The target was the minor capsid protein.

Target sequence: MIFSSIEYVIGYVQDVLEIPTSTYAQKNTPNAYALVDRTGGVMDYPHDAPEYSVSIYTKSEAKSEELAHVLAIGLKTRPMKDVHVNTCAAPNVFSYGRDDAGYFIWQVSFSLVCNIHDE

Starting binder sequence: SPPFGSGKFMNPEEKILLYEPAVAHGRELLAAAEADPDGSEERRETYREMLRRFQEELAERRRRLQ

A model of the two together, with the target as the first chain:
Amino acid sequence: MIFSSIEYVIGYVQDVLEIPTSTYAQKNTPNAYALVDRTGGVMDYPHDAPEYSVSIYTKSEAKSEELAHVLAIGLKTRPMKDVHVNTCAAPNVFSYGRDDAGYFIWQVSFSLVCNIHDE
Amino acid sequence: SPPFGSGKFMNPEEKILLYEPAVAHGRELLAAAEADPDGSEERRETYREMLRRFQEELAERRRRLQ
Repeated sequence: MIFSSIEYVIGYVQDVLEIPTSTYAQKNTPNAYALVDRTGGVMDYPHDAPEYSVSIYTKSEAKSEELAHVLAIGLKTRPMKDVHVNTCAAPNVFSYGRDDAGYFIWQVSFSLVCNIHDE
Repeated sequence: SPPFGSGKFMNPEEKILLYEPAVAHGRELLAAAEADPDGSEERRETYREMLRRFQEELAERRRRLQ
């Protein structure tokens, strides 16, 4: 069985931020939501070293910045509780401004080190 | 496709543990913003507001565990 780090990250982000979290924007976007993208990383079975970017969309810039810091603090200080996952790099927090739909976008980038083989 | 992670959900006690370092970090961010000679009052107020929110979240979550 292969461990899915993207499904793990989606669940983790949703638990930490308490907002809808997915890989694609829904047709009817909520007031606040997060999108998870795998932006890179080396896959060398049974090890996976994914790089992730989590984009936080809210109608308030202060709220988007706040949630980005909450997630970054969670990633840094509360280790992921799964035998397959190690927290590795300090997360980066940054702004991508405002989109045409009026969402303020803040991002958190980080990487993990995973053993994806389930023994 | 495999299911979402099986045990990574944060319970109410774990959320308190998250907001304790969040308050500590928020104090550091505010101190740095207040010490920045090139910083704006708008940015300082943003960090004051964020720290207030972290403190309110921590207090609320502690009450829920009563």

All structures and binding effects described here were computed, and experiments might show something different.

The first candidate carried F4N, in the binder's N-terminal loop, where F4 rested against target E7. The edit was predicted to impair binding. The variant could not be placed on the target with confidence, so the contacts of N4 were unknown. A small polar amide may have been a poor substitute for the broad surface of an aromatic ring. The starting design remained the incumbent.

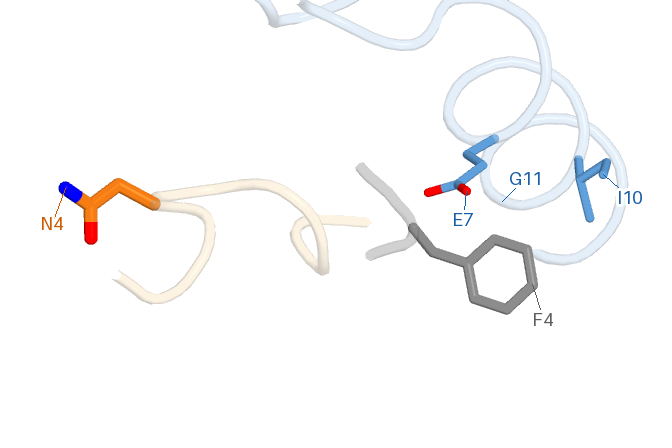
F4N is shown near target E7, I10 and G11, with the variant laid onto the earlier pose, the old side chain gray, the new one orange and target residues blue. These views use one predicted model apiece and draw its polar contacts as dashes; only those that persist from model to model count as bonds in the text.

P3N altered the neighboring loop position, where the binder's proline had no consistent contact with the target. This edit was predicted to be neutral and was not kept. N3 only grazed target Q14. Elsewhere, binder Y19 met target V70, and binder R53 no longer lay near the like charge of target K63. Position 3 was probably too peripheral for the exchange to matter.

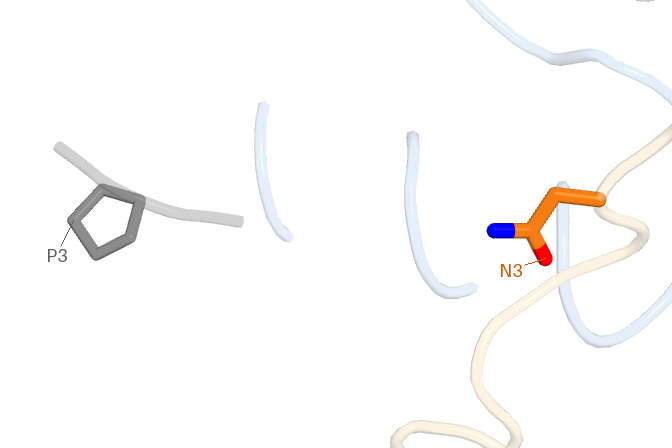
P3N is shown with the old binder laid onto the new pose and no target residue close enough to draw.

F4H/M50L combined an edit to the loop ring beside target E7 with one in the binder's second helix, where M50 lay against target E66 and H69. The candidate came out behind in the prediction, with no reliable bound arrangement. Histidine is smaller and more polar than phenylalanine, and branched leucine has less reach than methionine, so either edit could have weakened the packing.

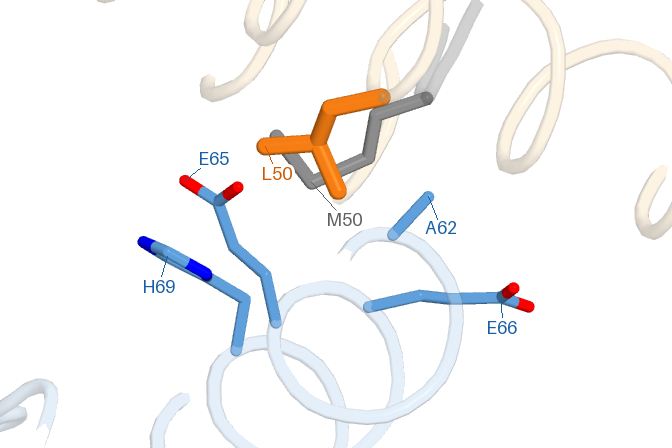
M50L is shown with target A62, E65, E66 and H69.

H25Y enlarged a ring in the binder's first helix that leaned on target I73. The modelled interface neither improved nor deteriorated, and the histidine stayed. Y25 reached target H69 as well as I73, while binder F4 picked up target E18 and binder Y19 picked up target V70. The site seemed to accept either ring, and the added contacts brought no predicted advantage.

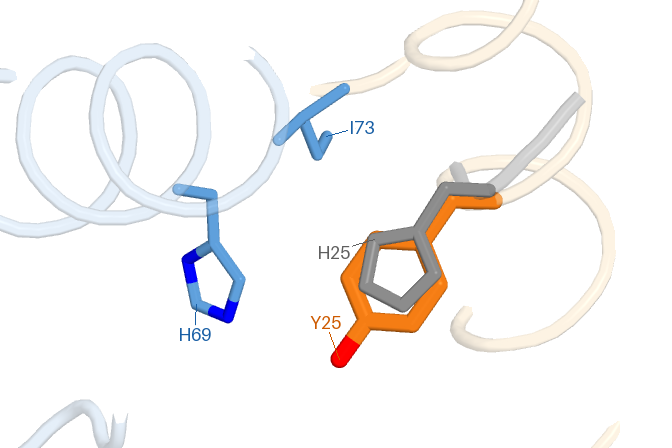
H25Y is shown beside target H69 and I73.

Also in the binder's first helix, Y19Q replaced a tyrosine that only brushed target V70. The edit was predicted to be deleterious, and the position of the binder became uncertain. So slight a contact did not explain the loss, although the ring may have helped support the binder's own helices.

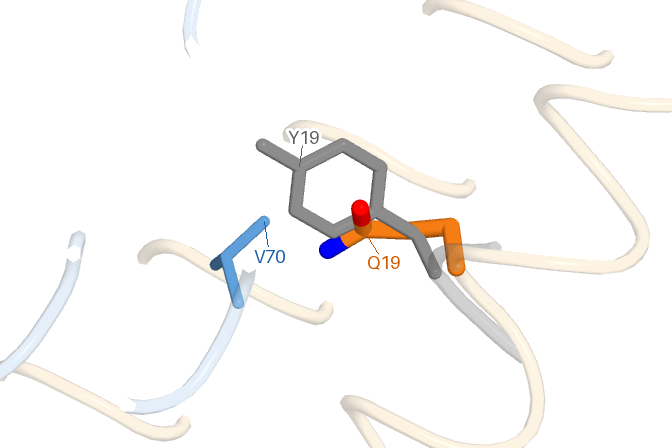
Y19Q is shown next to target V70.

The next candidate was K8R/M50L. In the binder's loop, K8 lay against target Y8, K81 and D82, forming a hydrogen bond to the backbone of K81 and a salt bridge with D82. Binder M50 touched target E66 and H69. Together the edits were predicted to be harmful, and no dependable complex emerged. Arginine preserves the positive charge, but its broad end may not have fitted where the lysine did. M50L had now appeared in two losing candidates, which made it suspect, but neither separated its effect from that of its partner.

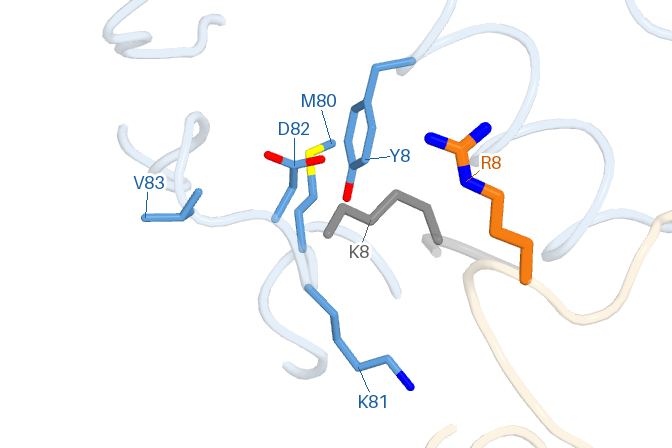
K8R is shown among target Y8, M80, K81, D82 and V83, with the variant laid onto the earlier pose.

M10F put a ring at a binder loop position where methionine sat against target Y12, V16 and R78 and formed a backbone hydrogen bond to target D15. The edit was predicted to improve binding, and this candidate became the incumbent. F10 preserved all those contacts and added packing against D15, while binder L18 gained contact with target V70. A flat, rigid ring probably filled this patch better than a flexible chain, since tyrosine, valine and the hydrocarbon stem of arginine all offer nonpolar surface.

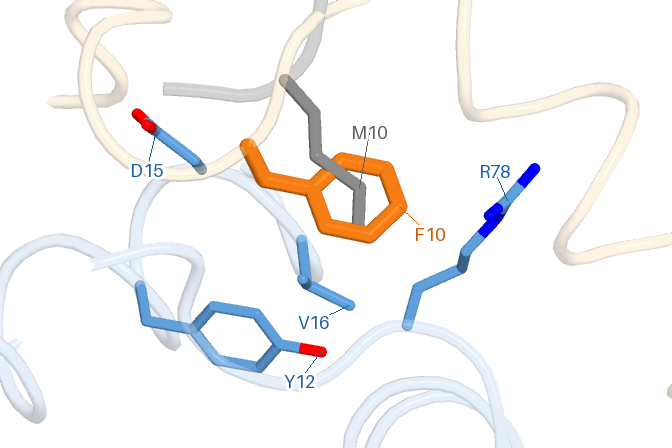
M10F is shown with target Y12, D15, V16 and R78.

F9H changed the adjacent loop residue. In the incumbent, binder F9 covered target Y8, G11 and Y12, and its backbone was hydrogen-bonded to target D15. The exchange was predicted to be harmless but offered no gain, so it was dropped. H9 held the same contacts, packed against D15 and made a further hydrogen bond to it, while binder F4 lost touch with target Q14. Histidine apparently supplied enough flat surface, and its new bond may have done little more than replace bonds to water.

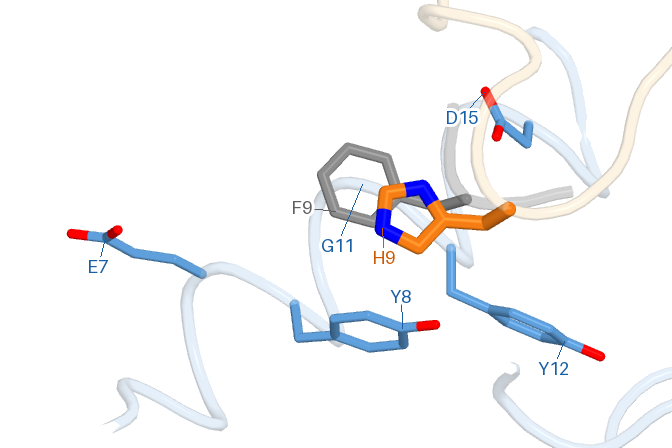
F9H is shown with target E7, Y8, G11, Y12 and D15.

K15V shortened a side chain in the binder's first helix. The lysine donated hydrogen bonds to the backbone of target D15 and V16, rested on V16 and formed a salt bridge with target E18. The candidate came out far behind in the prediction and had no trustworthy placement. Target D15 and V16 lie at the end of a helix, where exposed carbonyl oxygens and a nearby glutamate make a natural site for a positive charge. Valine, short and uncharged, could presumably satisfy none of these groups.

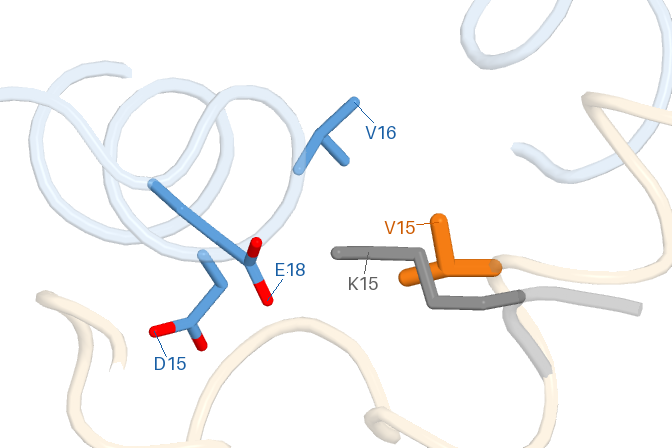
K15V is shown near target D15, V16 and E18.

A22E/R43Y edited both binder helices. A22, in the first, made only glancing contact with target I73, and R43, in the second, formed a salt bridge with target E65. The pair was predicted to be strongly deleterious, leaving the bound arrangement unresolved. Glutamate would have brought a charge up against a nonpolar side chain, and tyrosine could not reproduce the salt bridge. Either change, or both, could have caused the loss.

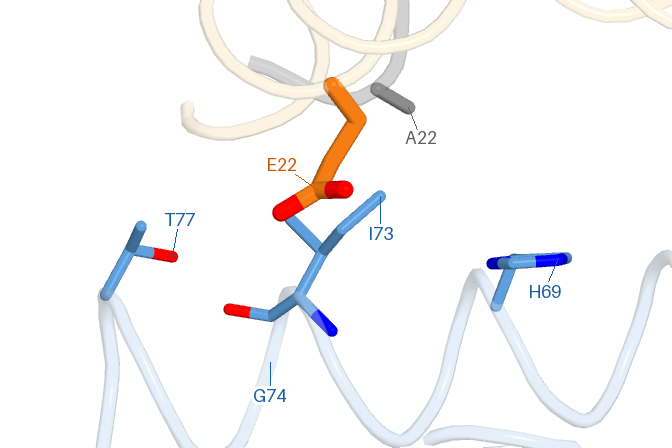
A22E is shown near target H69, I73, G74 and T77, with the variant laid onto the earlier pose.

F4Y/A22L returned to two binder positions. In the incumbent, F4 lay against target Q14, I19 and P20, while A22 just reached target I73. The modelled interface improved, and both edits were carried forward with M10F. Y4 retained the ring's contacts and added target E18. L22 packed against target V70 and I73, although binder L18 gave up its contact with V70. Leucine plausibly filled nonpolar space that alanine had left empty, and tyrosine may have suited the partly polar surroundings of position 4. Because the edits arrived together, neither could be given the credit alone.

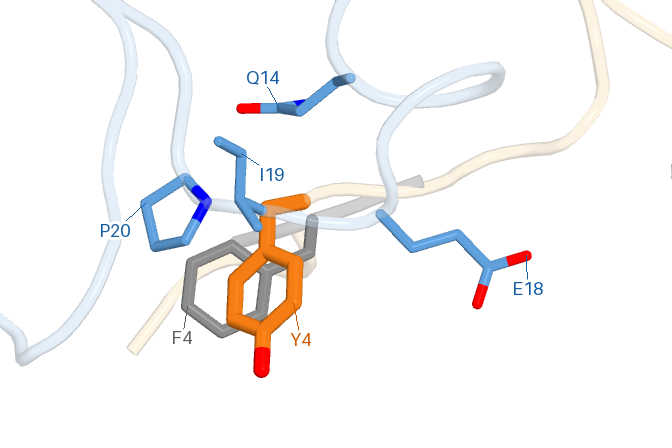
F4Y is shown with target Q14, E18, I19 and P20.

P21M replaced a proline within the binder's first helix that touched target I73 and T77. This edit was predicted to be beneficial and joined the incumbent. M21 packed against T77 alone, and back in the loop, binder S6 gained a hydrogen bond to target D15. The local contacts did not readily explain the gain. Proline lacks the backbone amide hydrogen that a regular helix uses, so its replacement may have let the helix settle into a better shape.

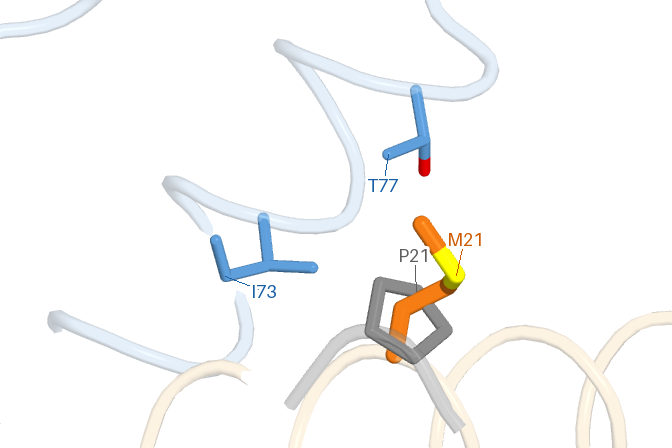
P21M is shown beside target I73 and T77.

F9V introduced a small branched side chain into the binder's loop. By then F9 touched target Y8, G11, Y12, D15 and K81, with backbone hydrogen bonds to D15 and K81. The modelled interface deteriorated sharply. V9 still met Y12, D15 and K81, but lost Y8, G11 and the hydrogen bond to K81. Binder F10 gained target P79, whereas binder Y4 came away from target Q14, E18 and I19. Since histidine had been tolerated, the position probably needed a flat ring to lie over the target helix at G11 and steady the rest of the loop.

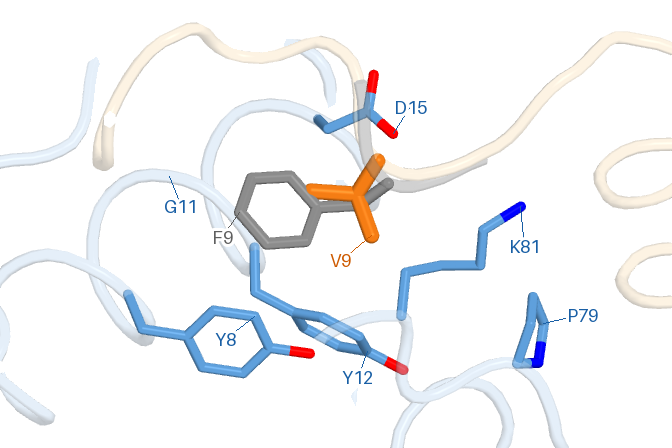
F9V is shown with target Y8, G11, Y12, D15, P79 and K81.

In the binder's first helix, L17F enlarged a leucine that scarcely reached target R78. The candidate came out level in the prediction, and L17 was retained. F17 did settle against R78, but binder F10 already packed on that arginine, and another ring at the edge of the interface may have had little to add.

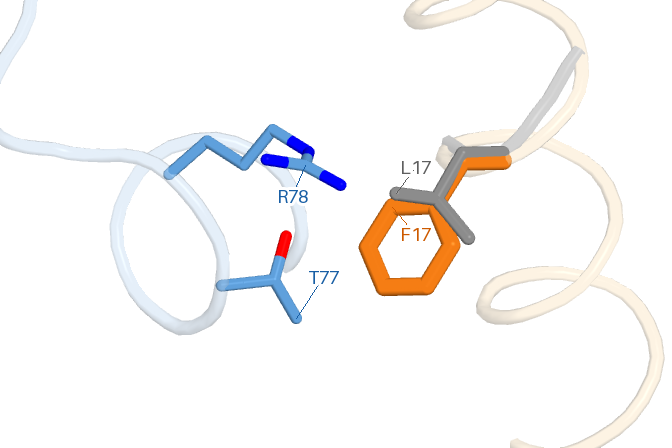
L17F is shown near target T77 and R78.

Y19E placed an acidic residue where the binder's tyrosine still only skimmed target V70. It was predicted to impair binding severely. E19 made no lasting contact with the target, and the distant loop loosened: binder S6 and K8 lost hydrogen bonds to target D15, and binder F9 lost its packing against target K81. Taken with Y19Q, this suggested that the tyrosine had a structural role, perhaps holding the binder in a shape that neither of these smaller polar residues could maintain.

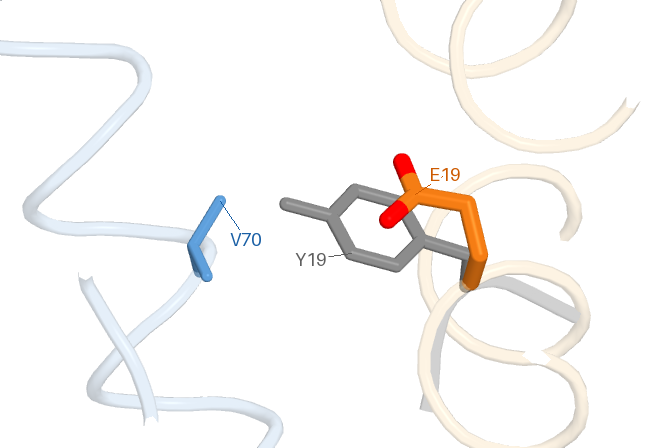
Y19E is shown next to target V70.

F10M/L22F restored the original methionine in the binder's loop and put a ring in its first helix. F10 had rested on target Y12, V16 and R78, with a backbone hydrogen bond to target D15, and L22 had covered target V70 and I73. The combination was predicted to be very harmful, and the new contacts could not be established. Reversing M10F probably surrendered the earlier gain, and phenylalanine may have been too bulky at position 22, though its share of the loss was unknown.

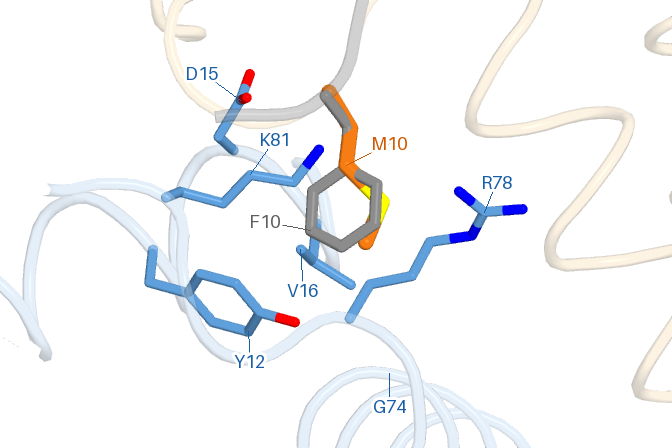
F10M is shown with target Y12, D15, V16, G74, R78 and K81.

K15L exchanged the binder lysine that was hydrogen-bonded to the backbone of target D15 and V16 and paired with target E18. The candidate came out behind in the prediction. L15 found no stable partner on the target, and binder G7 lost its backbone hydrogen bond to D15. Leucine suits a helix better than valine does, so the losses with both pointed to the missing charged amino group as the likely common cause.

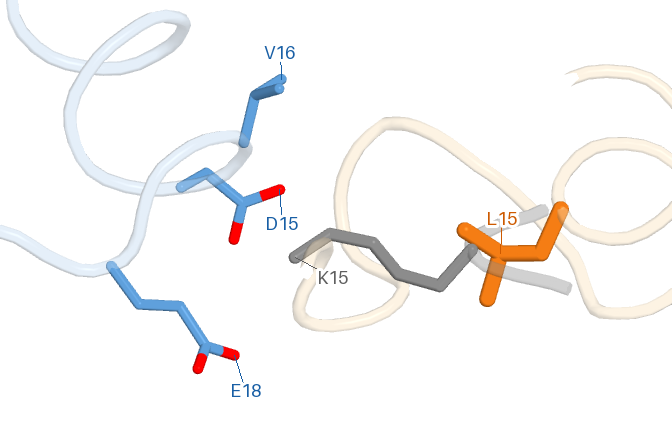
K15L is shown near target D15, V16 and E18.

The best design overall carried F4Y/M10F/P21M/A22L. It came out far ahead of the starting design in the prediction, and its interface was modelled with confidence.

Final binder sequence: SPPYGSGKFFNPEEKILLYEMLVAHGRELLAAAEADPDGSEERRETYREMLRRFQEELAERRRRLQ

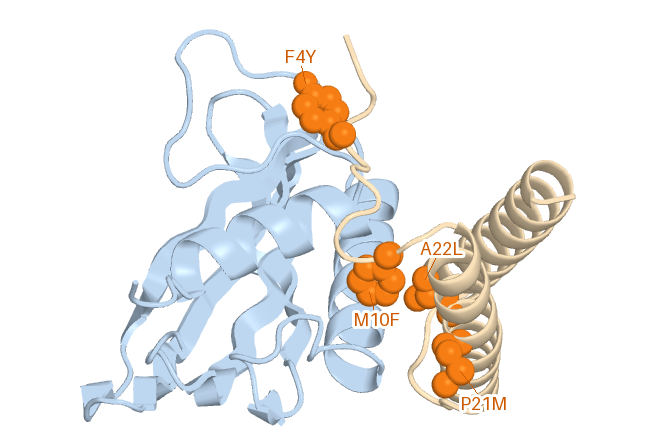
The whole final complex is shown with the target pale blue, the binder pale orange and the side chains that differ from the start as orange spheres.

The predictions favored a binder whose loop laid aromatic rings along the target from Y8 to P20. Binder position 4 did better with phenylalanine than with asparagine, and ended as a tyrosine against target Q14, E18, I19 and P20. Position 9 accepted phenylalanine or histidine over target Y8, G11 and Y12, and position 10 preferred phenylalanine to methionine against target Y12, V16 and R78. Backbone hydrogen bonds from binder residues 6 to 10 converged on target D15, and lysine at binder position 15 supplied the charge for the end of that target helix and for target E18.

On the binder's helices, the favored design presented nonpolar L18, M21 and L22 to the patch formed by target V70, I73 and T77, with binder H25, L29, M50 and F54 extending the packing toward target E66 and H69. Binder E14, R43, R53 and R61 formed salt bridges with target K81, E65, E66 and E18, respectively, although none was tested alone. The predictions argued against small side chains in place of the loop rings, a nonpolar residue at position 15, proline at 21, and glutamine or glutamate in place of Y19. With less certainty, because these edits came in pairs, they also disfavored a charge or a bulky ring at position 22 and leucine at position 50.